Client: How can a nanobody grip a surface that mixes greasy side chains, which favor burial, with acidic ones, which need water or a polar partner? The target is a NIPSNAP domain-containing protein from an unclassified Treponema, possibly just one domain.

Target sequence: MVYLIRNVRVTGDWEKMESAAGDFVKHWAKQPQARSVEAWGNIAGPQDAYRFVAKFDSLADEEKFSLGLMEDKGYWEVMTRFIEVFSLEDDELVRTMD

Starting nanobody: QVQLQESGGGTVQPGGSLKLSCSAAPERPLLYPRVGWFRQAPGQEREFVAGIIWKIDVTYYADSVKGRFTISRDNAMNAVYLQMNSVKAEDTAVYYCAASRHGTKTTKERLFSYWGQGTQVTVSS

Modelled complex:
């Protein structure tokens, strides 16, 4: 399995965090290549750090997912609101190990 | 296929300024949401310098260049620039433009899929 993990921190209006996160997840989940899309918060560790995680069968599916988002005008409008609430830290592209 | 071209490299004195340019060729728009600059000095690993998520105008920098370098874009020409101010001898390197399909901040070279050939910057008196 392959996972795309977007690391963020809450830096803006916490009242808007749930809506901003929801709209973001909705646009990732629209892409047919993602098996699941989740938001993760820390039980322990930095309490303002969140991860948005998309699961894929393969790296090729993740590539199609990412390319599809490039062309999604609505996604980039959501991203403009997203960055009012979250700072973008880094992305990780990881695989399961046997 | 995206083909990236860097320009603007050359020799500059310590404390001086230089502006690098990156564009898709031939005269194609930069369709990828993230563009970054990397550099490689002789005998060193290639390192991240600066990045932009141009669709939302988010910029980010390596600590070694913060306050001295500025990344920007030109919508009319579909170009990305690196303004290098207050340059130091340690800024001497080949500078590479790179693009990624991922629309977030990253400094990880492996997440940039499309690369230019590089342009030499030499800081010398």
């Amino acid at each position: 399995m392959v996972y795309l993990i977007r690391n963020v921190r809450v830096t803006g209006d916490w009242e808007k965090m749930e809506s901003a996160a929801g709209d973001f997840v909705k646009h990732w989940a629209k892409q047919p290549q993602a098996r699941s899309v989740e938001a993760w918060g820390n039980i322990a560790g930095p309490q303002d750090a969140y991860r948005f995680v998309a699961k894929f069968d393969s790296l090729a599916d993740e590539e199609k997912f990412s390319l599809g988002l490039m062309e999604d005008k609505g996604y980039w409008e959501v991203m403009t609101r997203f960055i009012e609430v979250f700072s973008l830290e880094d992305d990780e592209l990881v695989r399961t190990m046997d | 296929q995206v083909q990236l071209q860097e320009s603007g490299g050359g020799t500059v004195q310590p404390g001086g300024s230089l502006k690098l340019s990156c564009s898709a060729a031939p005269e194609r728009p930069l369709l990828y949401p993230r563009v970054g600059w990397f550099r490689q000095a002789p005998g060193q690993e290639r390192e991240f310098v600066a990045g932009i998520i141009w669709k939302i105008d988010v910029t980010y920098y390596a600590d070694s260049v913060k306050g001295r370098f500025t990344i920007s874009r030109d919508n009319a020409m579909n170009a990305v620039y690196l303004q290098m101010n207050s340059v130091k001898a340690e800024d001497t390197a080949v500078y590479y433009c790179a693009a990624s399909r991922h629309g977030t901040k990253t400094t990880k070279e492996r997440l940039f899929s499309y690369w230019g050939q590089g342009t030499q910057v030499t800081v010398s008196s």

Consultant: It has to satisfy both chemistries at once. All structures and binding effects here are computed, not measured, and may be mistaken. Numbering runs sequentially along each chain, without an antibody scheme.

Client: What does the substitution R101K do in the binder's CDR3?

Consultant: The starting design has no reliable placement on the target, so Arg101 has no known partners. Predicted affinity is essentially unchanged, and the mutant's placement is equally uncertain.

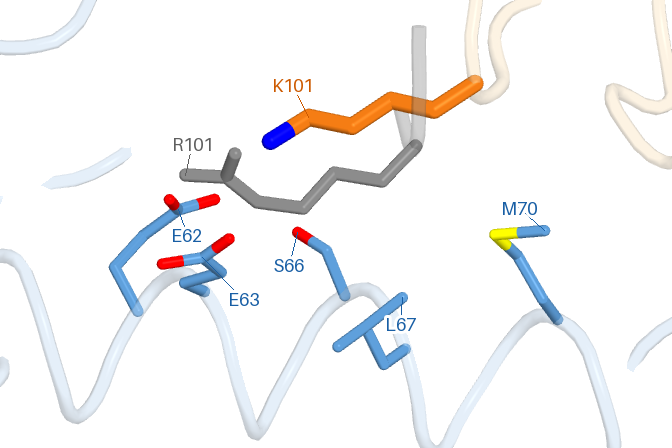
R101K near target Glu62 and Glu63, with the old side chain gray, the new one orange and target residues blue. Dashes in these pictures mark polar contacts in a single prediction; the text follows the consensus of the predictions, so the two can differ.

Client: And R101E together with V58S in CDR2?

Consultant: Neither original residue has dependable contacts. The pair comes out behind in the prediction. Reversing a charge near acidic residues could hurt, but the placement stays unresolved and neither substitution is tested alone.

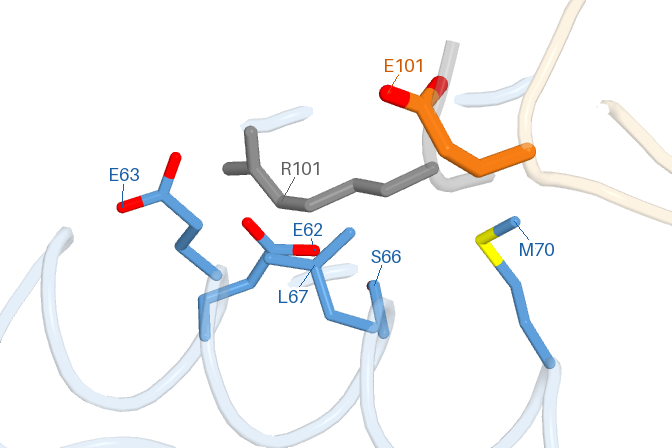
R101E with target Glu62, Glu63 and Ser66.

Client: What about P33Y in CDR1?

Consultant: Pro33 has no assignable partner in the starting design. Computed binding goes down, with no trustworthy structure to say why.

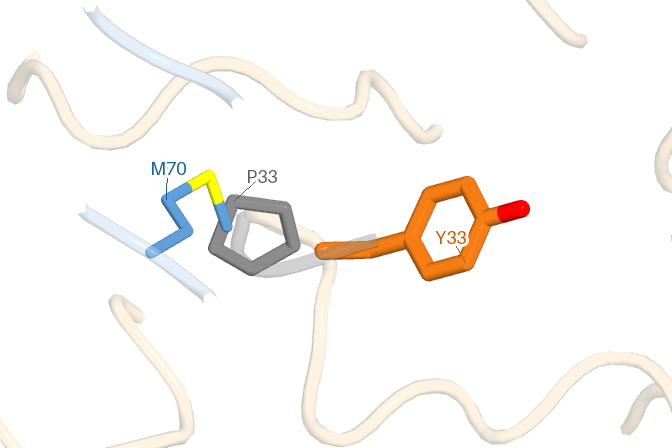
P33Y near target Met70, with the old binder laid onto the new pose.

Client: Does T107K in CDR3 matter?

Consultant: Thr107's contacts are likewise unknown. Predicted affinity holds about level, and the added charge brings no settled binding position.

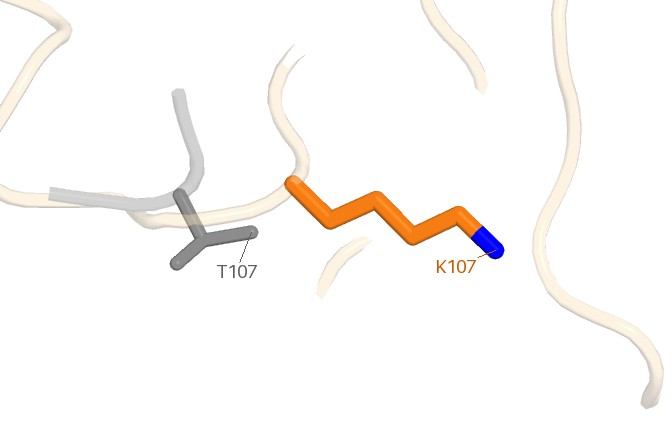
T107K, with no target residue close enough to draw.

Client: And R110Y, in the same loop?

Consultant: Arg110 has no established contacts either. Tyrosine is expected to reduce affinity, for reasons the uncertain structure leaves open. The starting design remains the best so far.

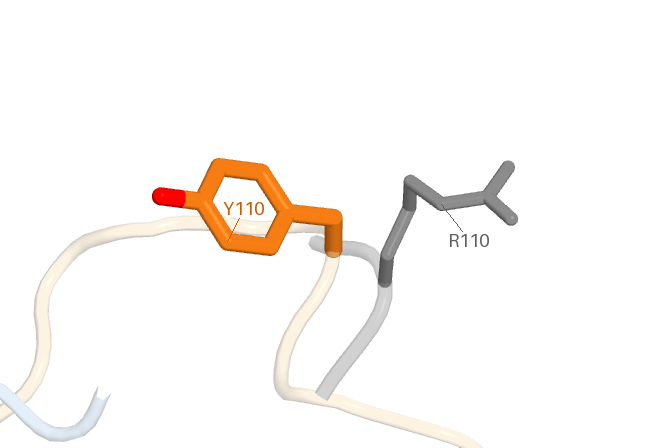
R110Y, with no target residue within drawing range.

Client: What happens with H102L and G103M together?

Consultant: Neither His102 nor Gly103 of CDR3 has a defined partner. This mutant comes out ahead in the prediction and becomes the best design so far. It now has a credible placement: Leu102 rests against target Asp91, while Met103 contacts Arg6 and Trp76 and hydrogen bonds through its backbone to Asp91. A flexible hydrophobic side chain plus backbone pairing with a target strand plausibly anchors the loop, though the two substitutions share the credit.

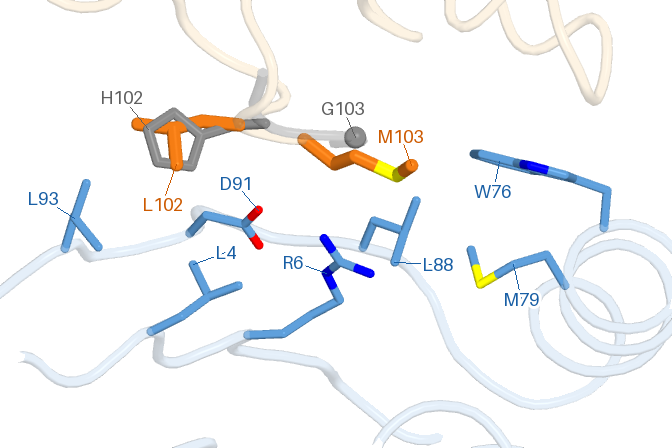
H102L and G103M with target Arg6, Trp76 and Asp91, the old binder laid onto the new pose.

Client: From there, what about K55P with I56L in CDR2?

Consultant: Lys55 lies against target Met70 and Trp76 and hydrogen bonds to Met70's backbone. Ile56 contacts Trp76, Met79 and Ile83. Predicted affinity decreases. The binder shifts, leaving Pro55 on Met79 and Ile83, and Leu56 on Ile83 alone. Binder Leu102 gains Leu93, but Pro33 and Met103 both lose Trp76, so poorer coverage of that ring may be the cost.

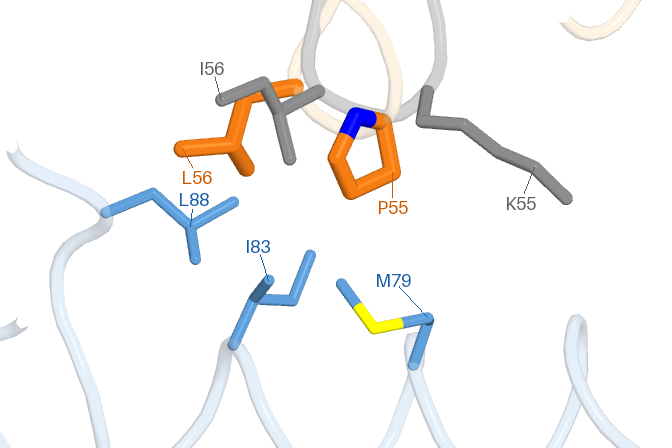
K55P and I56L with target Met79 and Ile83, the old binder laid onto the new pose.

Client: What does T104M do in CDR3?

Consultant: Thr104 touches target Asp90 and hydrogen bonds to it. Computed binding stays about the same, so threonine is kept. Met104 reaches a largely greasy patch including Val8, Met79, Phe82, Ile83 and Leu88, perhaps just offsetting the lost polar contact.

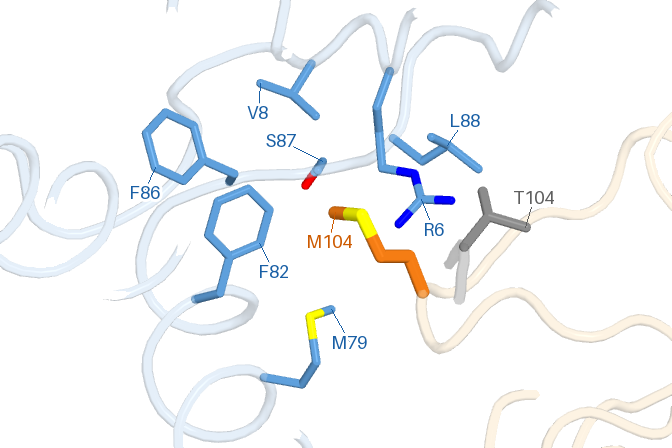
T104M with target Val8, Met79, Phe82 and Leu88, the old binder laid onto the new pose.

Client: And K55Y alone?

Consultant: It replaces the lysine that touches target Met70 and Trp76 and bonds to Met70's backbone. The mutant falls behind in the prediction. Tyr55 contacts both and adds Met79, but lacks the hydrogen bond. Despite gains elsewhere, binder Pro33 and Ile56 lose Trp76, and Trp54 loses Met70. The ring may disturb its neighbors' fit.

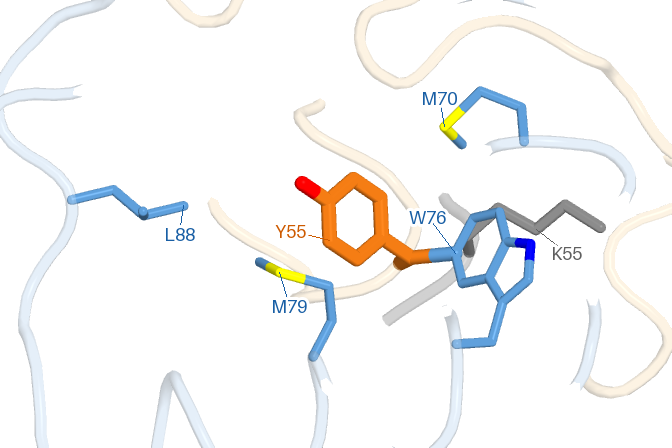
K55Y with target Met70, Trp76 and Met79.

Client: What about T106K in CDR3?

Consultant: Thr106 only grazes target Asp90. Predicted affinity increases, making this the best design so far. Lys106 lies along Asp90 and forms a salt bridge with it, while binder Thr104 gains a hydrogen bond to Glu89's backbone. A long, positive side chain likely suits this acidic stretch.

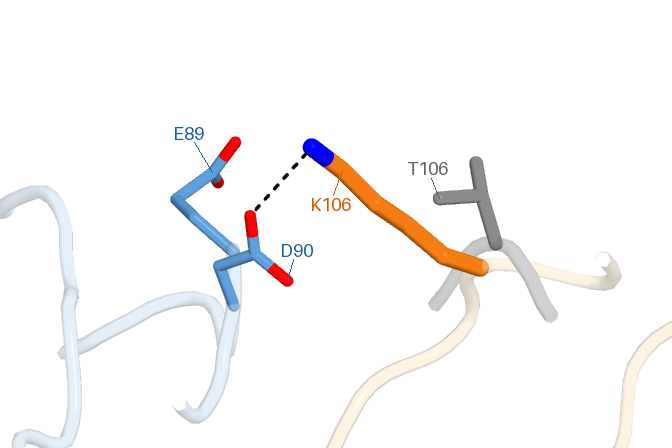
T106K with target Glu89 and Asp90.

Client: Suppose I56W and T104R are added together?

Consultant: Ile56 sits against target Trp76, Met79 and Ile83, and Thr104 touches Asp90 and bonds to Glu89's backbone. Computed binding goes down sharply, and no reliable placement survives. Both replacements are bulkier, so crowding is plausible, but either could be responsible.

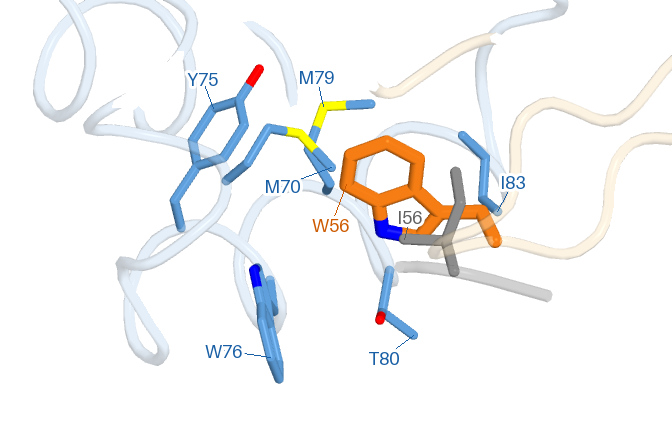
I56W with target Trp76, Met79 and Ile83.

Client: What does R101K do in this background?

Consultant: Arg101 now rests on target Glu62 and forms a salt bridge with it. Lysine is expected to enhance affinity, and joins the best design so far. It bridges to both Glu62 and Glu63, and binder Tyr32 gains contact with Glu63, although Lys55 loses its hydrogen bond and Ile56 loses Trp76. The same substitution was neutral in the starting design, suggesting that it helps only once the loop is positioned.

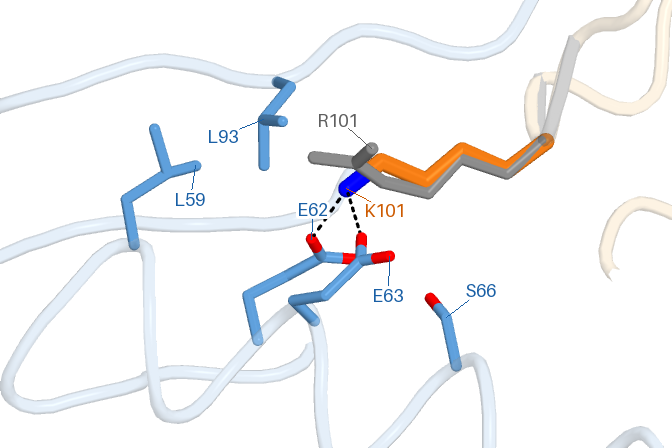
R101K with target Glu62, Glu63 and Ser66.

Client: What if M103G restores the original glycine?

Consultant: Met103 contacts target Arg6, Trp76 and Leu88, with a backbone hydrogen bond to Asp91. Predicted affinity decreases steeply, and the placement becomes uncertain. Leu102 is still present, so this isolates the methionine's importance. Glycine probably both empties the contact and loosens the loop.

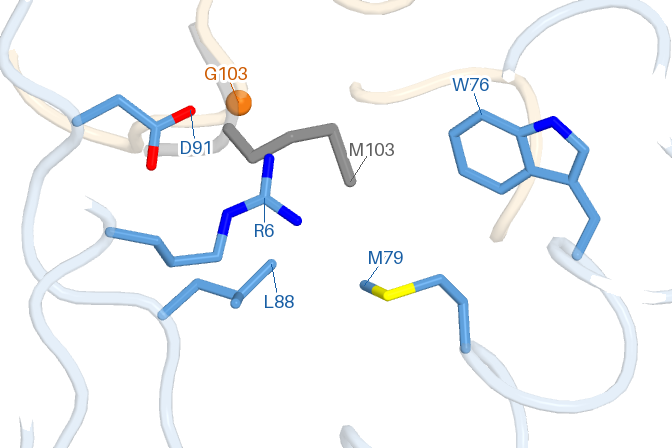
M103G with target Arg6, Trp76, Leu88 and Asp91.

Client: How does P33Y fare at this stage?

Consultant: Pro33 nestles against target Met70 and Trp76. The mutant comes out far behind in the prediction, with no convincing placement. Tyrosine may be too large, or the loop may need proline's rigidity.

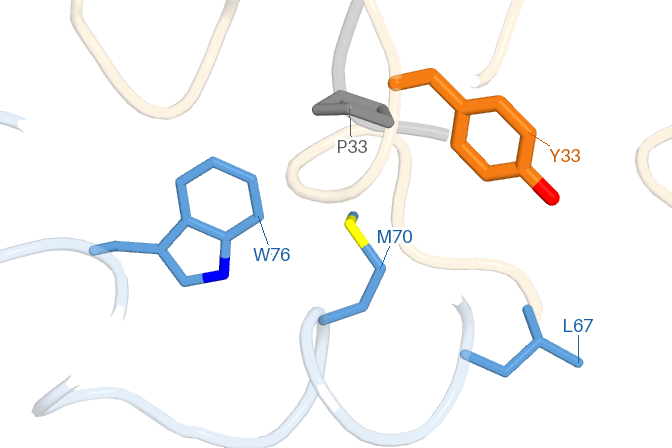
P33Y with target Leu67, Met70 and Trp76, the mutant laid onto the earlier design's pose.

Client: And the smaller P33N?

Consultant: It replaces the same proline against Met70 and Trp76. Computed binding again drops sharply, and the placement is lost. Bulk alone cannot explain both results, so proline's compact, nonpolar, rigid ring seems to be what fits.

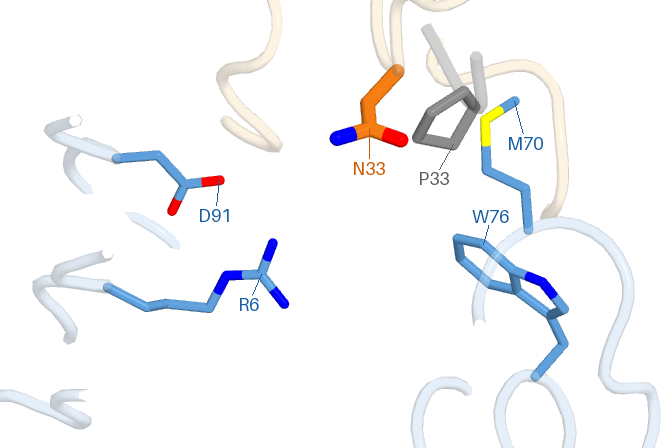
P33N with target Arg6, Met70, Trp76 and Asp91.

Client: What about L30F in CDR1 with T104M?

Consultant: Leu30 brushes target Met70, and Thr104 bonds to Glu89's backbone. The pair is expected to reduce affinity greatly. Phe30 still only brushes Met70, and Met104 skims Glu89, Asp90 and Asp91 without that bond. Binder Tyr32 loses Glu63, while Lys105 gains a salt bridge and backbone bond to Glu89. These mixed changes don't explain so large a drop.

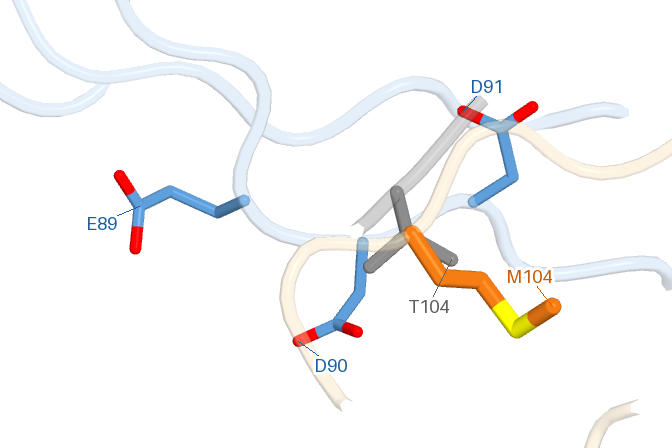
T104M with target Glu89, Asp90 and Asp91.

Client: And T104M with F112Y, also in CDR3?

Consultant: Thr104 has its bond to Glu89, while Phe112 makes no consistent target contact. Predicted affinity decreases greatly. Tyr112 makes none either, and Met104 only grazes Glu89 and Asp90, though binder Met103 gains backbone pairing with Asp91. The shared T104M is a suspect in both pairs, since it now misses the greasy patch it reached when neutral, but it is never isolated in this background.

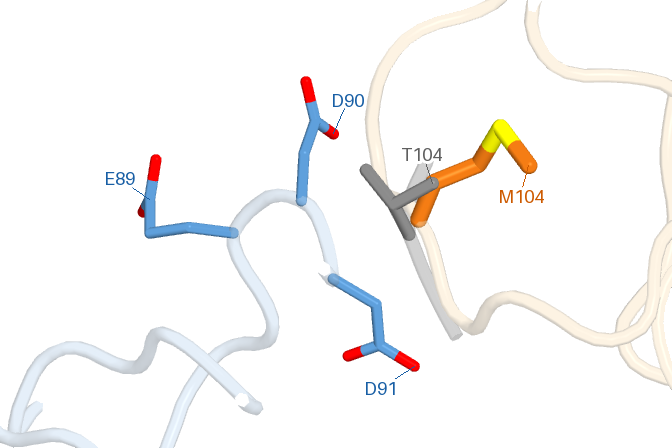
T104M beside target Glu89, Asp90 and Asp91.

Client: What does L30V do alone?

Consultant: Leu30 has only that light touch on target Met70. Computed binding goes down. Val30 brushes Leu67 instead, and despite gains at binder Lys55 and Met103, Leu31 loses Leu67 and Tyr32 loses Glu63. Leucine may help shape CDR1 for its neighbors.

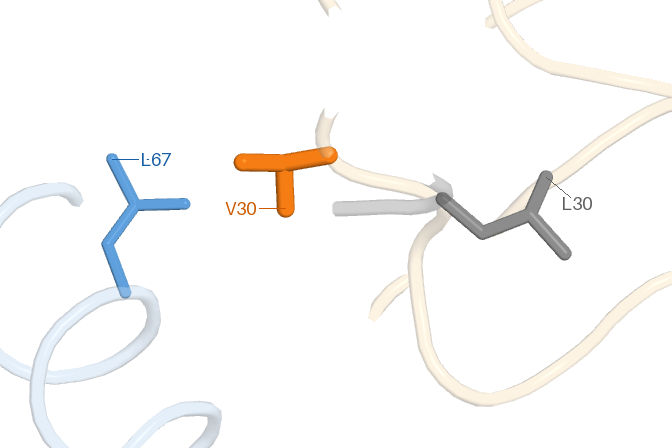
L30V with target Leu67.

Client: Which design is best overall?

Consultant: The one carrying R101K, H102L, G103M and T106K. It comes out far ahead of the start in the prediction, with a moderately confident interface.

Final sequence: QVQLQESGGGTVQPGGSLKLSCSAAPERPLLYPRVGWFRQAPGQEREFVAGIIWKIDVTYYADSVKGRFTISRDNAMNAVYLQMNSVKAEDTAVYYCAASKLMTKKTKERLFSYWGQGTQVTVSS

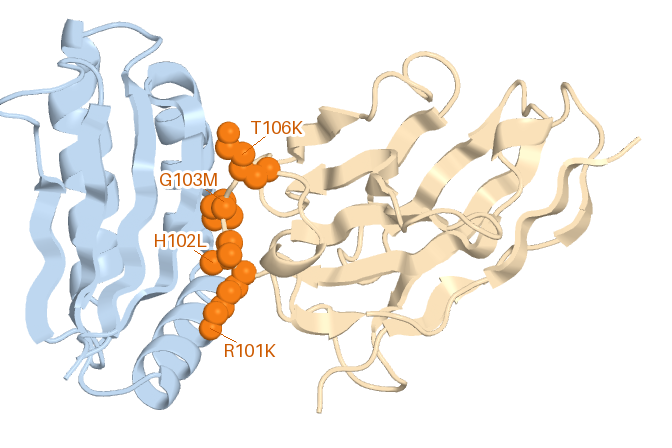
The final complex, with the target pale blue, the binder pale orange and the changed side chains as orange spheres.

Client: So what does this target want from a binder?

Consultant: The predictions favor a nonpolar core flanked by positive charge. Binder Met103 anchors CDR3 against target Arg6, Trp76 and Leu88, with its backbone bonded to Asp91 and Leu102 alongside. Pro33, Trp54, Lys55 and Ile56 cover the helical patch of Met70, Trp76, Met79 and Ile83, while Leu31 meets Leu67.

For the acidic residues, they favor lysine at 101, pairing with Glu62 and Glu63, and at 106, which stays against Asp90 although its salt bridge is absent from the final model. Binder Tyr32 hydrogen bonds to Glu63, and the small, polar Thr104 to Glu89's backbone.

They argue against glycine at 103, tyrosine or asparagine at 33, tyrosine at 55 and valine at 30. Larger residues at 56 and 104 deserve caution, though that evidence comes from paired substitutions. Extra contacts alone do not ensure better predicted binding, especially when neighbors lose theirs.